The surface covered by the starting nanobody combined a proline-containing loop, helical patches with exposed aromatic side chains, and the C-terminal arginine of the target, a CdiI immunity protein domain-containing protein from Microbacterium. All structures and binding effects described here were computed, and none was measured.

Target sequence: MTSDAVLSDAVFRYVGLDVSPLPGRHPERIQSSEERAEVEGIIARLDAVEPDETADDLFDWAEREVDRLLATGPDLNAQAREALVSLLSFTWR

Starting nanobody: QVQLQESGGGLVQAGGSLRLSCAASGNISRNDVMGWYRQAPGKERELVAGIMGGSHGLYADSVKGRFTISRDNAKNTVYLQMNSLKPEDTAVYYCAVGTNPRGSGYSDFDYWGQGTQVTVSS

Structure prediction before any mutation:
């Protein structure tokens, strides 16, 4: 089992915000196959989220959806949370 | 189509401050990424700072704690506050906007400004 701190770093590196302000998908940046599988599980749940056509602000919507997702999942730090929010909002812009 | 205009560059002594501005015209979304790159003579262009939305900033290690990026979405303008400037910060600073569509798998900046010179003397 990957610790919450290690998983948070893996999420942040997967999205790539440590090296670019543009969120992306970089499974190759996660060396451990266990960590990669756990991150990709989180990403799969994120990718299952459909945009709310009634939302006034895509970024605020993404924050709410990521918070809902994390409420029933791992306890990620703020940096990893922001990475997921950035990825979701950028995907649906 | 997006057009970018940088301003605020100039000559400053080490330890001084400058504030760069980049005004964007055209269709810009709050979710588009805006950022600053710099290029010194004989060096590759490097990321300085980037921002998406209203508050999340990414910084190169060499400028963390000294530079602050911010964005005014109503004016489609990004700012770079540069404090405690060093001679090695001397470069042409470029504003950029990234608008990659969903599904690309890669992120890239699509639009670039003409650049503004920052010169830091000792």
């Amino acid at each position: 089992m990957t610790s919450d701190a290690v998983l948070s770093d893996a999420v942040f590196r997967y999205v790539g915000l440590d090296v670019s302000p543009l969120p992306g998908r970089h499974p190759e940046r996660i060396q451990s196959s266990e960590e990669r599988a756990e991150v990709e599980g989180i990403i799969a749940r994120l990718d299952a989220v459909e945009p709310d056509e009634t939302a006034d602000d895509l970024f605020d919507w993404a924050e709410r959806e990521v918070d809902r997702l994390l409420a029933t999942g791992p306890d990620l730090n703020a940096q990893a949370r922001e990475a997921l929010v950035s990825l979701l909002s950028f995907t649906w812009r | 189509q997006v057009q970018l205009q940088e301003s605020g560059g100039g000559l400053v002594q080490a330890g001084g401050s400058l504030r760069l501005s980049c005004a964007a015209s055209g269709n810009i979304s709050r979710n588009d990424v805006m950022g600053w790159y710099r290029q010194a003579p004989g060096k590759e262009r490097e990321l300085v700072a980037g921002i998406m939305g209203g508050s999340h900033g990414l910084y190169a290690d060499s400028v963390k704690g000294r530079f602050t990026i911010s964005r005014d979405n109503a004016k489609n303008t990004v700012y770079l506050q540069m404090n405690s400037l060093k001679p090695e910060d001397t470069a042409v600073y470029y504003c950029a906007v990234g608008t990659n569509p969903r599904g690309s798998g890669y992120s890239d900046f699509d639009y670039w400004g003409q650049g503004t010179q920052v010169t830091v003397s000792s």

Residues were numbered sequentially along each chain, without an antibody numbering scheme. The target's Pro21, Leu22 and Phe90 offered nonpolar surface, while its Asp57, Glu82 and Arg93 offered polar partners. Each step changed the incumbent, the best design up to that point, and was compared with it. All substitutions were in the binder.

## Step 1: Arg30Val and Gly98Ser

Arg30Val in CDR1, together with Gly98Ser in CDR3, gave a predicted loss. Arg30 had formed a salt bridge with the target's Asp57 and rested against its Phe59, while Gly98 had only grazed target Leu22 and Phe90. The variant could not be placed reliably. Valine's lack of charge was a plausible cause, but the two substitutions could not be separated.

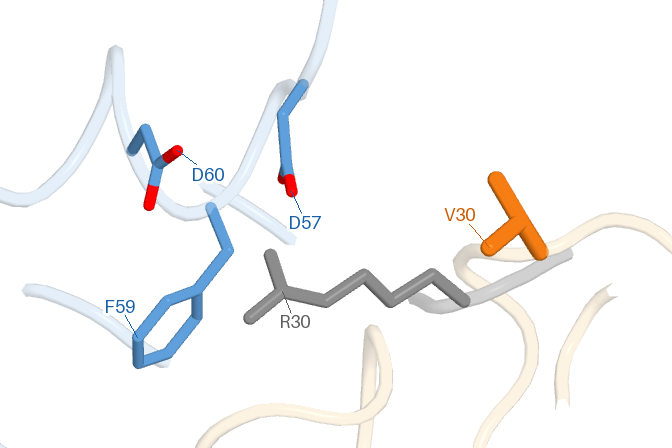
Arg30Val near target Asp57, Phe59 and Asp60, with the old side chain gray, the new one orange and target residues blue. These views use one predicted model apiece and draw its polar contacts as dashes; some don't hold up in repeat predictions, and the text doesn't count them.

## Step 2: Arg30Met

Arg30Met alone produced a poorer predicted binder, and its position on the target was uncertain. Methionine retained a long, flexible chain that might have lain against target Phe59, but it could not pair with target Asp57. This suggested that length did not make up for the missing charge.

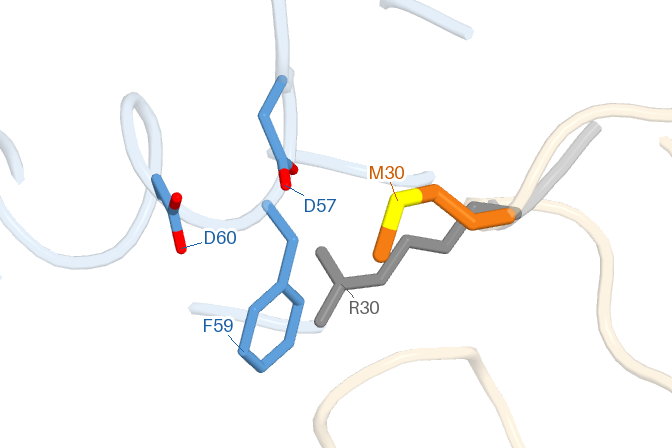
Arg30Met with target Asp57, Phe59 and Asp60.

## Step 3: Val33Tyr and Ser107Ala

Val33Tyr in CDR1 and Ser107Ala in CDR3 were jointly predicted to impair binding. Val33 had sat among the target's Pro21, Leu22 and Phe90, whereas Ser107 had just brushed that leucine. No dependable complex emerged. A tyrosine ring may have crowded the nonpolar site, although a contribution from the alanine could not be excluded.

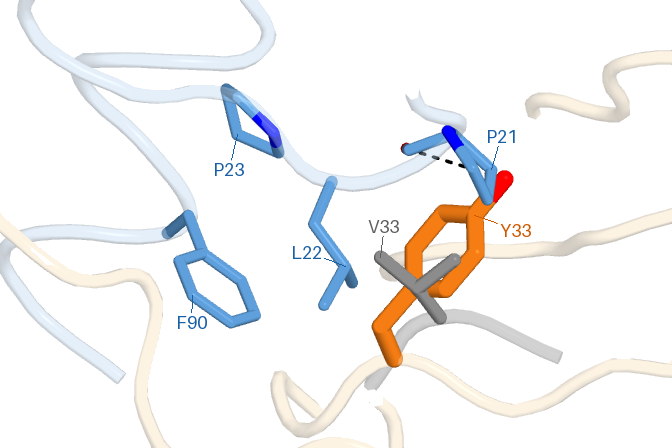
Val33Tyr beside target Pro21, Leu22, Pro23 and Phe90.

## Step 4: Val33Ile and Thr99Ile

A predicted loss followed Val33Ile combined with Thr99Ile in CDR3, and the binding geometry was unresolved. Isoleucine added just one carbon at position 33, against target Pro21, Leu22 and Phe90. Thr99 had hydrogen-bonded to target Arg93 through its backbone, so any harm there was probably indirect. Either substitution might have disturbed the fit.

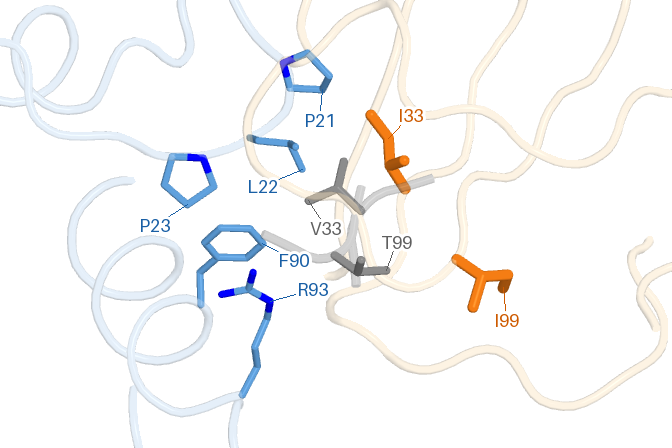
Val33Ile and Thr99Ile with target Pro21, Leu22, Phe90 and Arg93.

## Step 5: Arg102His

Arg102His in CDR3 left predicted binding about the same. Neither side chain made a lasting contact with the target, which fitted the indifference to size and charge. The neighboring binder residue Pro101 came to rest against target Arg93 without evident benefit, and the starting design remained the incumbent.

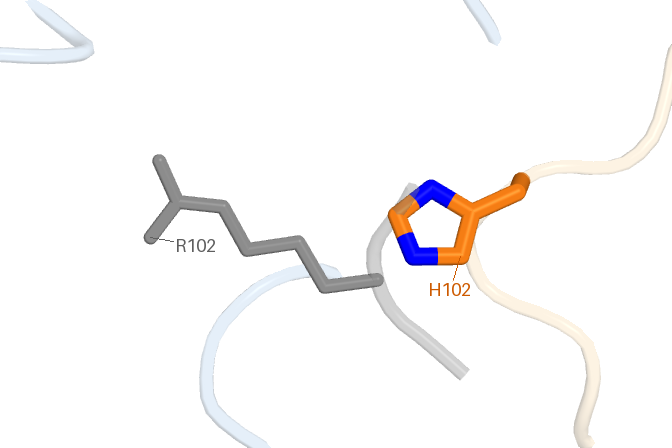
Arg102His, with the old binder laid onto the new pose and no target residue close enough to draw.

## Step 6: Arg30Ile

With Arg30Ile, the nanobody was a poorer predicted binder and had no well-defined placement. The branched, uncharged isoleucine could not reproduce the salt bridge to target Asp57. As with methionine, nonpolar bulk near target Phe59 appeared to be an inadequate replacement for a positive charge.

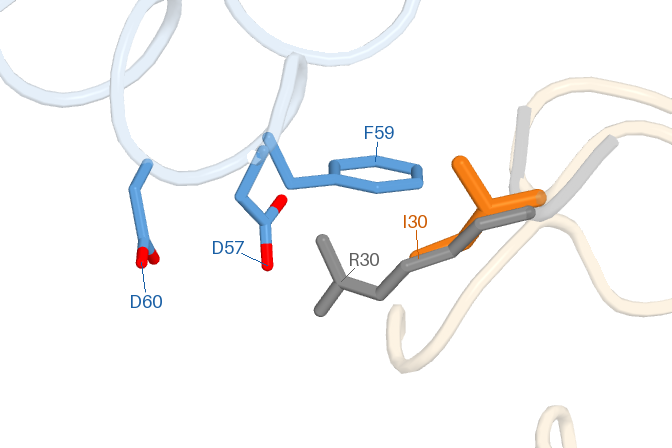
Arg30Ile near target Asp57, Phe59 and Asp60.

## Step 7: Asp32Asn

Asp32Asn in CDR1 was predicted to impair binding. Asp32 had formed a salt bridge with the target's Arg93, and the variant yielded no trustworthy arrangement. Because asparagine preserved the approximate shape while removing the charge, the ion pair seemed to help hold the starting design in place.

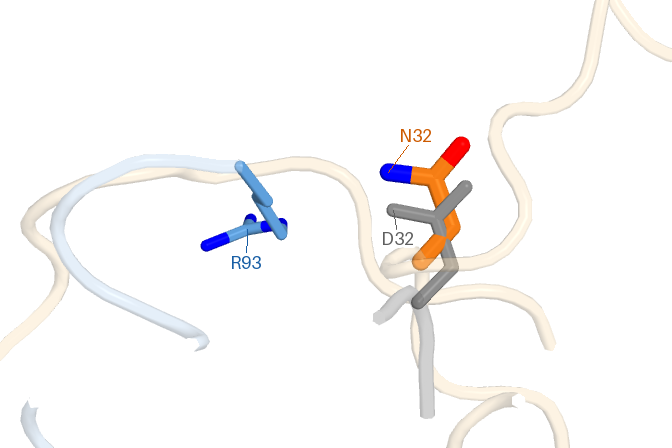
Asp32Asn with target Arg93.

## Step 8: Leu58Pro

Leu58Pro in CDR2 made no appreciable difference to predicted binding and was not kept. The binder's leucine had lain against target Ser20 and Pro21, and proline held both contacts while adding target Leu17. Elsewhere, binder Arg30 lost its packing against target Asp57 and Phe59, so the changes may have offset each other.

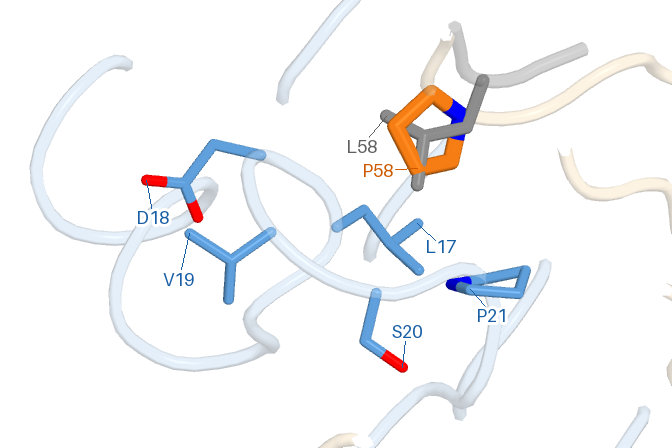
Leu58Pro along the target loop from Leu17 to Pro21.

## Step 9: Asp108Asn

Asp108Asn in CDR3 brought a predicted loss, with no reliable model of the complex. Asp108 had made only a glancing contact with target Leu22, which did not explain the result. Its charge may have supported the shape of CDR3.

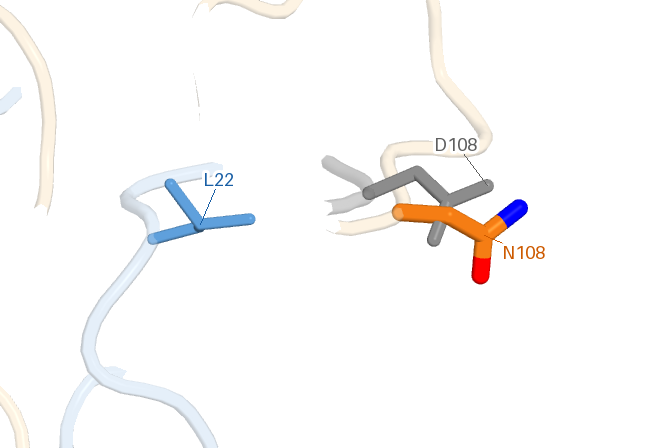
Asp108Asn near target Leu22, with the variant laid onto the earlier design's pose.

## Step 10: Arg30His and Met52Val

Pairing Arg30His with Met52Val in CDR2 gave a poorer predicted binder, whose placement was uncertain. Histidine, shorter and mostly neutral, was an unlikely replacement in the salt bridge to target Asp57. Met52 had reached the target's helical Ser86 and Phe90, where valine might have fallen short. Either change could have been responsible.

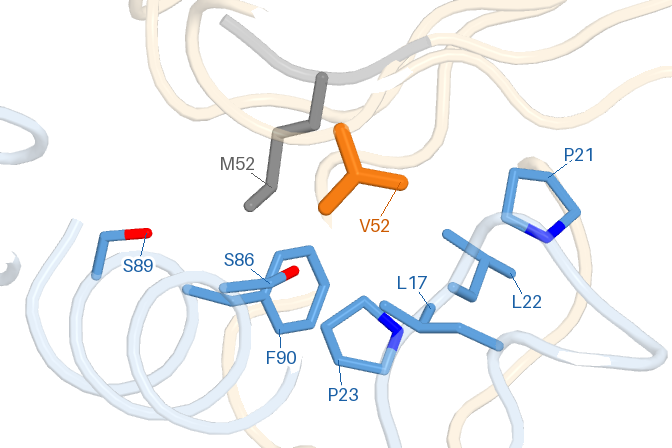
Met52Val with nearby target residues, including Ser86, Ser89 and Phe90.

## Step 11: Asn100Tyr and Phe109Ile

Asn100Tyr and Phe109Ile, both in CDR3, were together predicted to impair binding. Asn100 had lain against target Phe90 and made a backbone hydrogen bond to target Arg93, while Phe109 had covered target Pro21 and Leu22. The variant found no convincing position. Enlarging one side chain while shrinking another left the cause ambiguous.

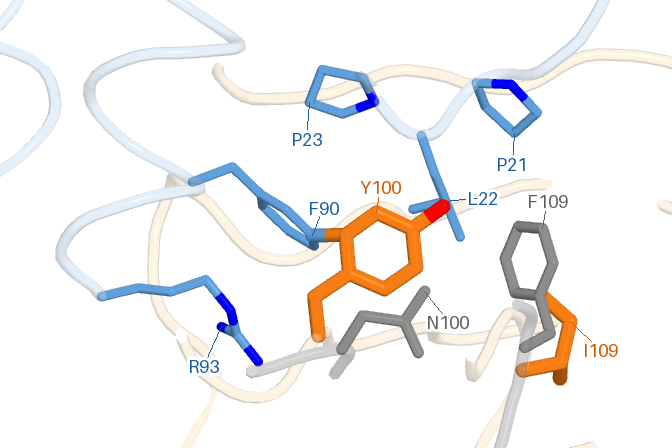
Asn100Tyr and Phe109Ile with target Pro21, Leu22, Phe90 and Arg93.

## Step 12: Leu58Trp

Leu58Trp gave a predicted gain and became the incumbent. Tryptophan kept leucine's contacts with target Ser20 and Pro21 and extended to target Val19. Binder Met52 also reached target Pro23, though binder Arg30 came away from target Phe59 and binder Phe109 from target Pro21. The broad indole ring probably covered the loop more fully than either leucine or proline had.

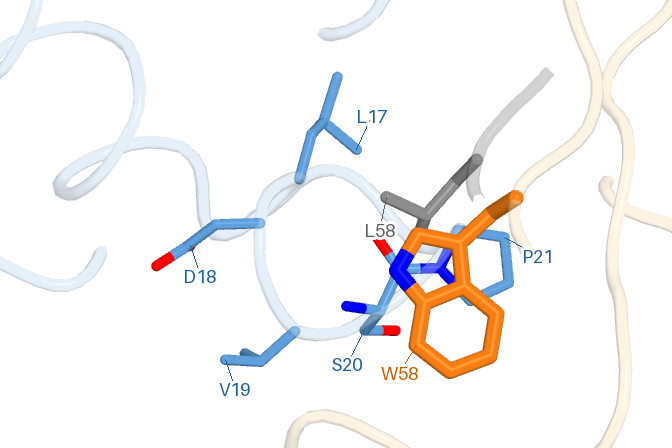
Leu58Trp along the target loop from Leu17 to Pro21.

## Step 13: Asp32Tyr

Asp32Tyr caused a large predicted loss against the new incumbent. Asp32 had both packed against target Arg93 and formed a salt bridge with it, and the tyrosine variant could not be positioned with confidence. Small and large neutral replacements had now both fared worse, pointing to a role for negative charge in this arrangement.

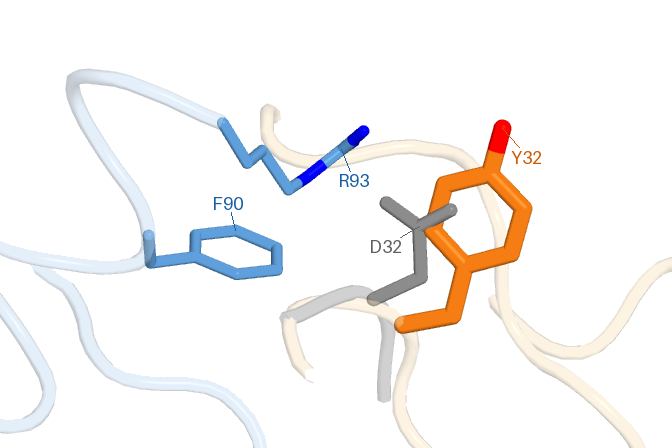
Asp32Tyr near target Phe90 and Arg93.

## Step 14: Phe109Asn

Phe109Asn made a far better predicted binder and was carried forward with Trp58. Phenylalanine had pressed against target Leu22, whereas asparagine only skimmed it, and the nanobody shifted on the target. The binder's framework Tyr37 gained a hydrogen bond to the backbone of target Leu17 and packing against target Val19, and binder Arg30 gained a salt bridge with target Asp60. Binder Val33, Leu47 and Met52 lost contacts with target Leu22, Pro21 and Pro23, respectively.

The benefit probably came from this repositioning, which the bulky ring may have obstructed. Isoleucine at position 109 had been tried only alongside another substitution, so it did not show whether smaller size was enough.

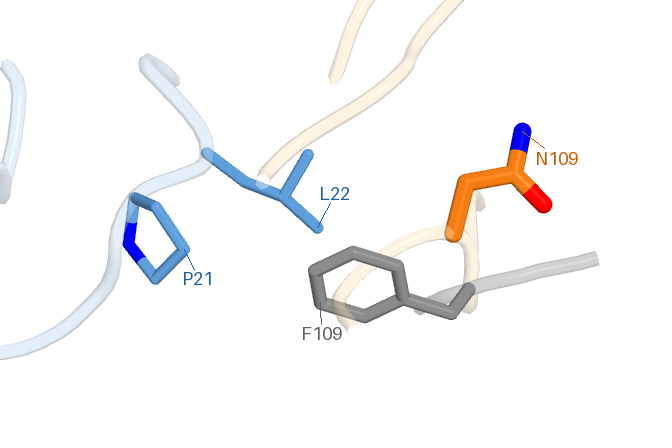
Phe109Asn beside target Pro21 and Leu22.

## Step 15: Gly98Leu

Gly98Leu was predicted to impair binding severely, and no credible complex was obtained. Gly98 had lain at the edge of contact with target Pro21, Leu22 and Phe90. Although leucine suited their nonpolar character, there may have been no room for it, or CDR3 may have needed glycine's backbone flexibility.

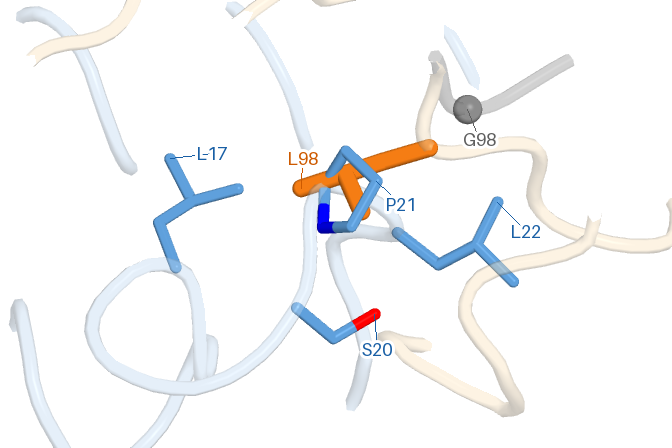
Gly98Leu near target Leu17, Ser20, Pro21 and Leu22, with the variant laid onto the earlier design's pose.

## Step 16: Gly98Lys and Ser107Glu

The predicted loss from Gly98Lys with Ser107Glu was large, and the variant's placement was unresolved. Ser107 had made no persistent target contact, while lysine introduced bulk and charge close to target Pro21, Leu22 and Phe90. Position 98 was the likelier cause, given the leucine result, although the glutamate was not tested alone.

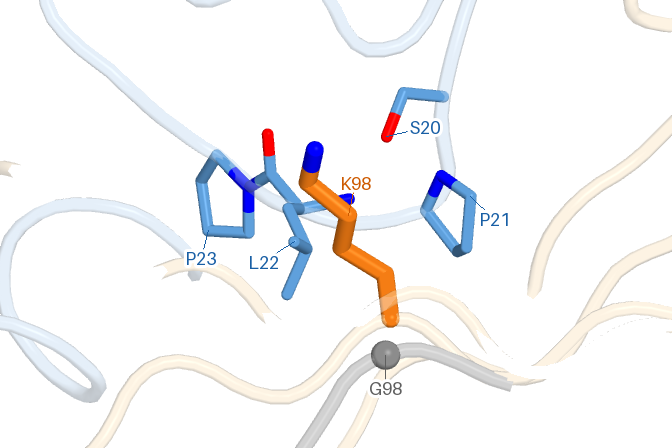
Gly98Lys near target Ser20 through Pro23, with the variant laid onto the earlier design's pose.

## Step 17: Thr99Val and Arg102His

Thr99Val and Arg102His were jointly predicted to improve binding, and both entered the incumbent. Valine, like threonine, only brushed target Leu22 and Phe90. Arg102 had lacked a stable partner, but His102 settled against the target's Leu58 and Trp92, and binder Pro101 gained contact with target Phe90.

The compact histidine ring plausibly suited these nonpolar neighbors. It had made no difference in step 5, however, so any benefit seemed to depend on the altered background, the valine or both.

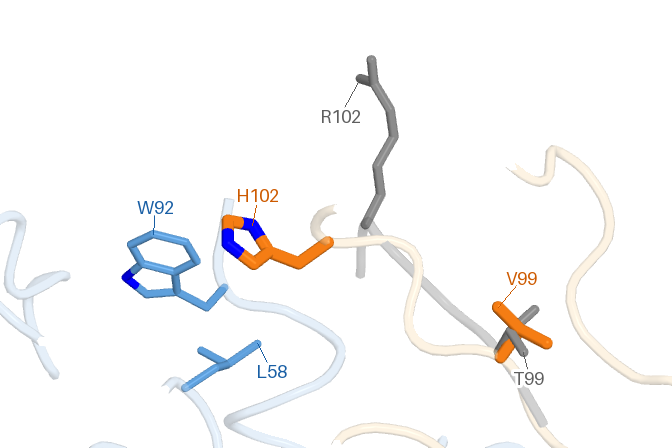
Arg102His and Thr99Val, with target Leu58 and Trp92 drawn and the old binder laid onto the new pose.

## Step 18: Tyr59Phe

Predicted binding was essentially unchanged by Tyr59Phe in CDR2, and the incumbent kept its tyrosine. Both residues hydrogen-bonded to target Gln79 through their backbone, which likely made the side-chain hydroxyl dispensable.

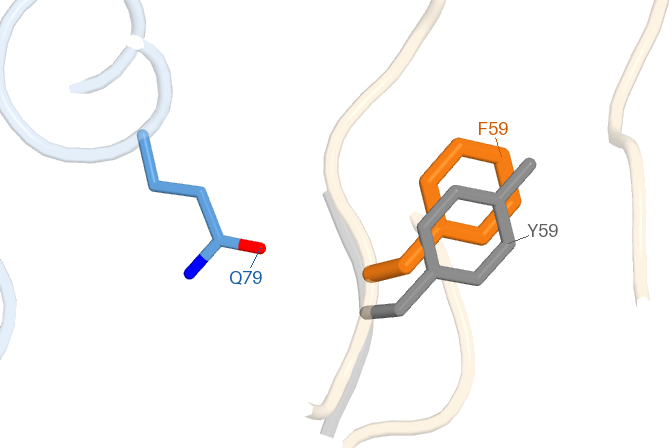
Tyr59Phe with target Gln79.

## Step 19: Trp58Leu and His102Arg

Trp58Leu and His102Arg, restoring two starting residues, gave a much poorer predicted binder. Trp58 had by now lain against target Phe12, Leu17, Gln79 and Glu82, and leucine kept all but Leu17. Arginine gave up histidine's contacts with target Leu58 and Trp92. Binder Asn31 also lost target Leu58, and binder Val33 and Met52 lost target Phe90.

Binder Asp32 regained its salt bridge to target Arg93, and binder Asn100 added packing against Arg93 and a hydrogen bond to the backbone of target Phe90. These apparently did not compensate for the lost nonpolar contacts, though neither reversion was isolated.

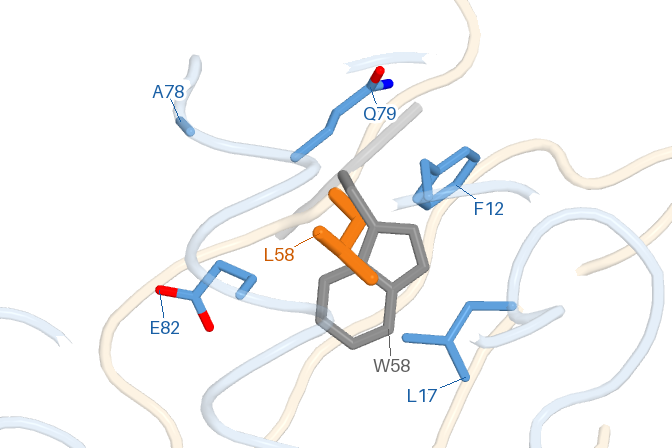
Trp58Leu with target Phe12, Leu17, Ala78, Gln79 and Glu82.

## The resulting design

The best design came from step 17 and carried Leu58Trp, Thr99Val, Arg102His and Phe109Asn. It was a far better predicted binder than the start, with a confidently modelled interface.

Final nanobody: QVQLQESGGGLVQAGGSLRLSCAASGNISRNDVMGWYRQAPGKERELVAGIMGGSHGWYADSVKGRFTISRDNAKNTVYLQMNSLKPEDTAVYYCAVGVNPHGSGYSDNDYWGQGTQVTVSS

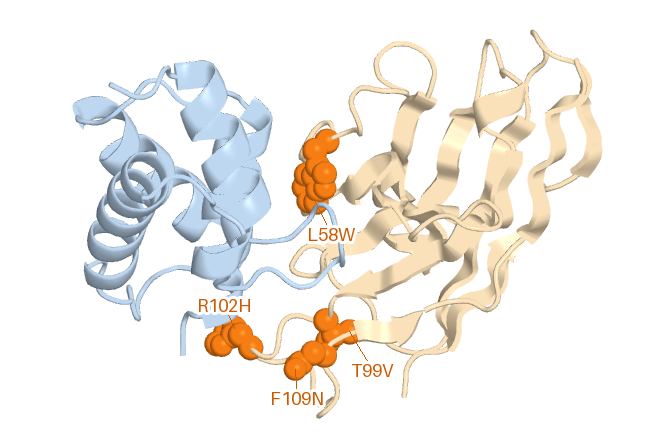
The whole final complex, with the target pale blue, the binder pale orange and side chains that differ from the start as orange spheres.

## What the target favored

The predictions favored a positive side chain at binder position 30, facing target Asp57 and Asp60, and a broad aromatic one at 58, against target Phe12, Leu17, Gln79 and Glu82. Target Phe90 was covered by the binder's nonpolar Val33, Met52 and Pro101, together with Asn100. Histidine at 102, accompanied by valine at 99, suited the target's Leu58 and Trp92.

A small polar residue at binder position 109 was preferred to phenylalanine, apparently letting the framework engage the target's loop. There, binder Tyr37 and Leu47 hydrogen-bonded to the target backbone, while binder Tyr37, Ala96, Asp110 and Trp112 gathered around target Pro21.

The predictions disfavored uncharged replacements for binder Arg30, bulk at Gly98 and, on evidence from paired substitutions only, enlarging Val33. They also disfavored neutralizing binder Asp108 or Asp32, although both were tested before the nanobody shifted, and the final design lacked the salt bridge from Asp32 to target Arg93.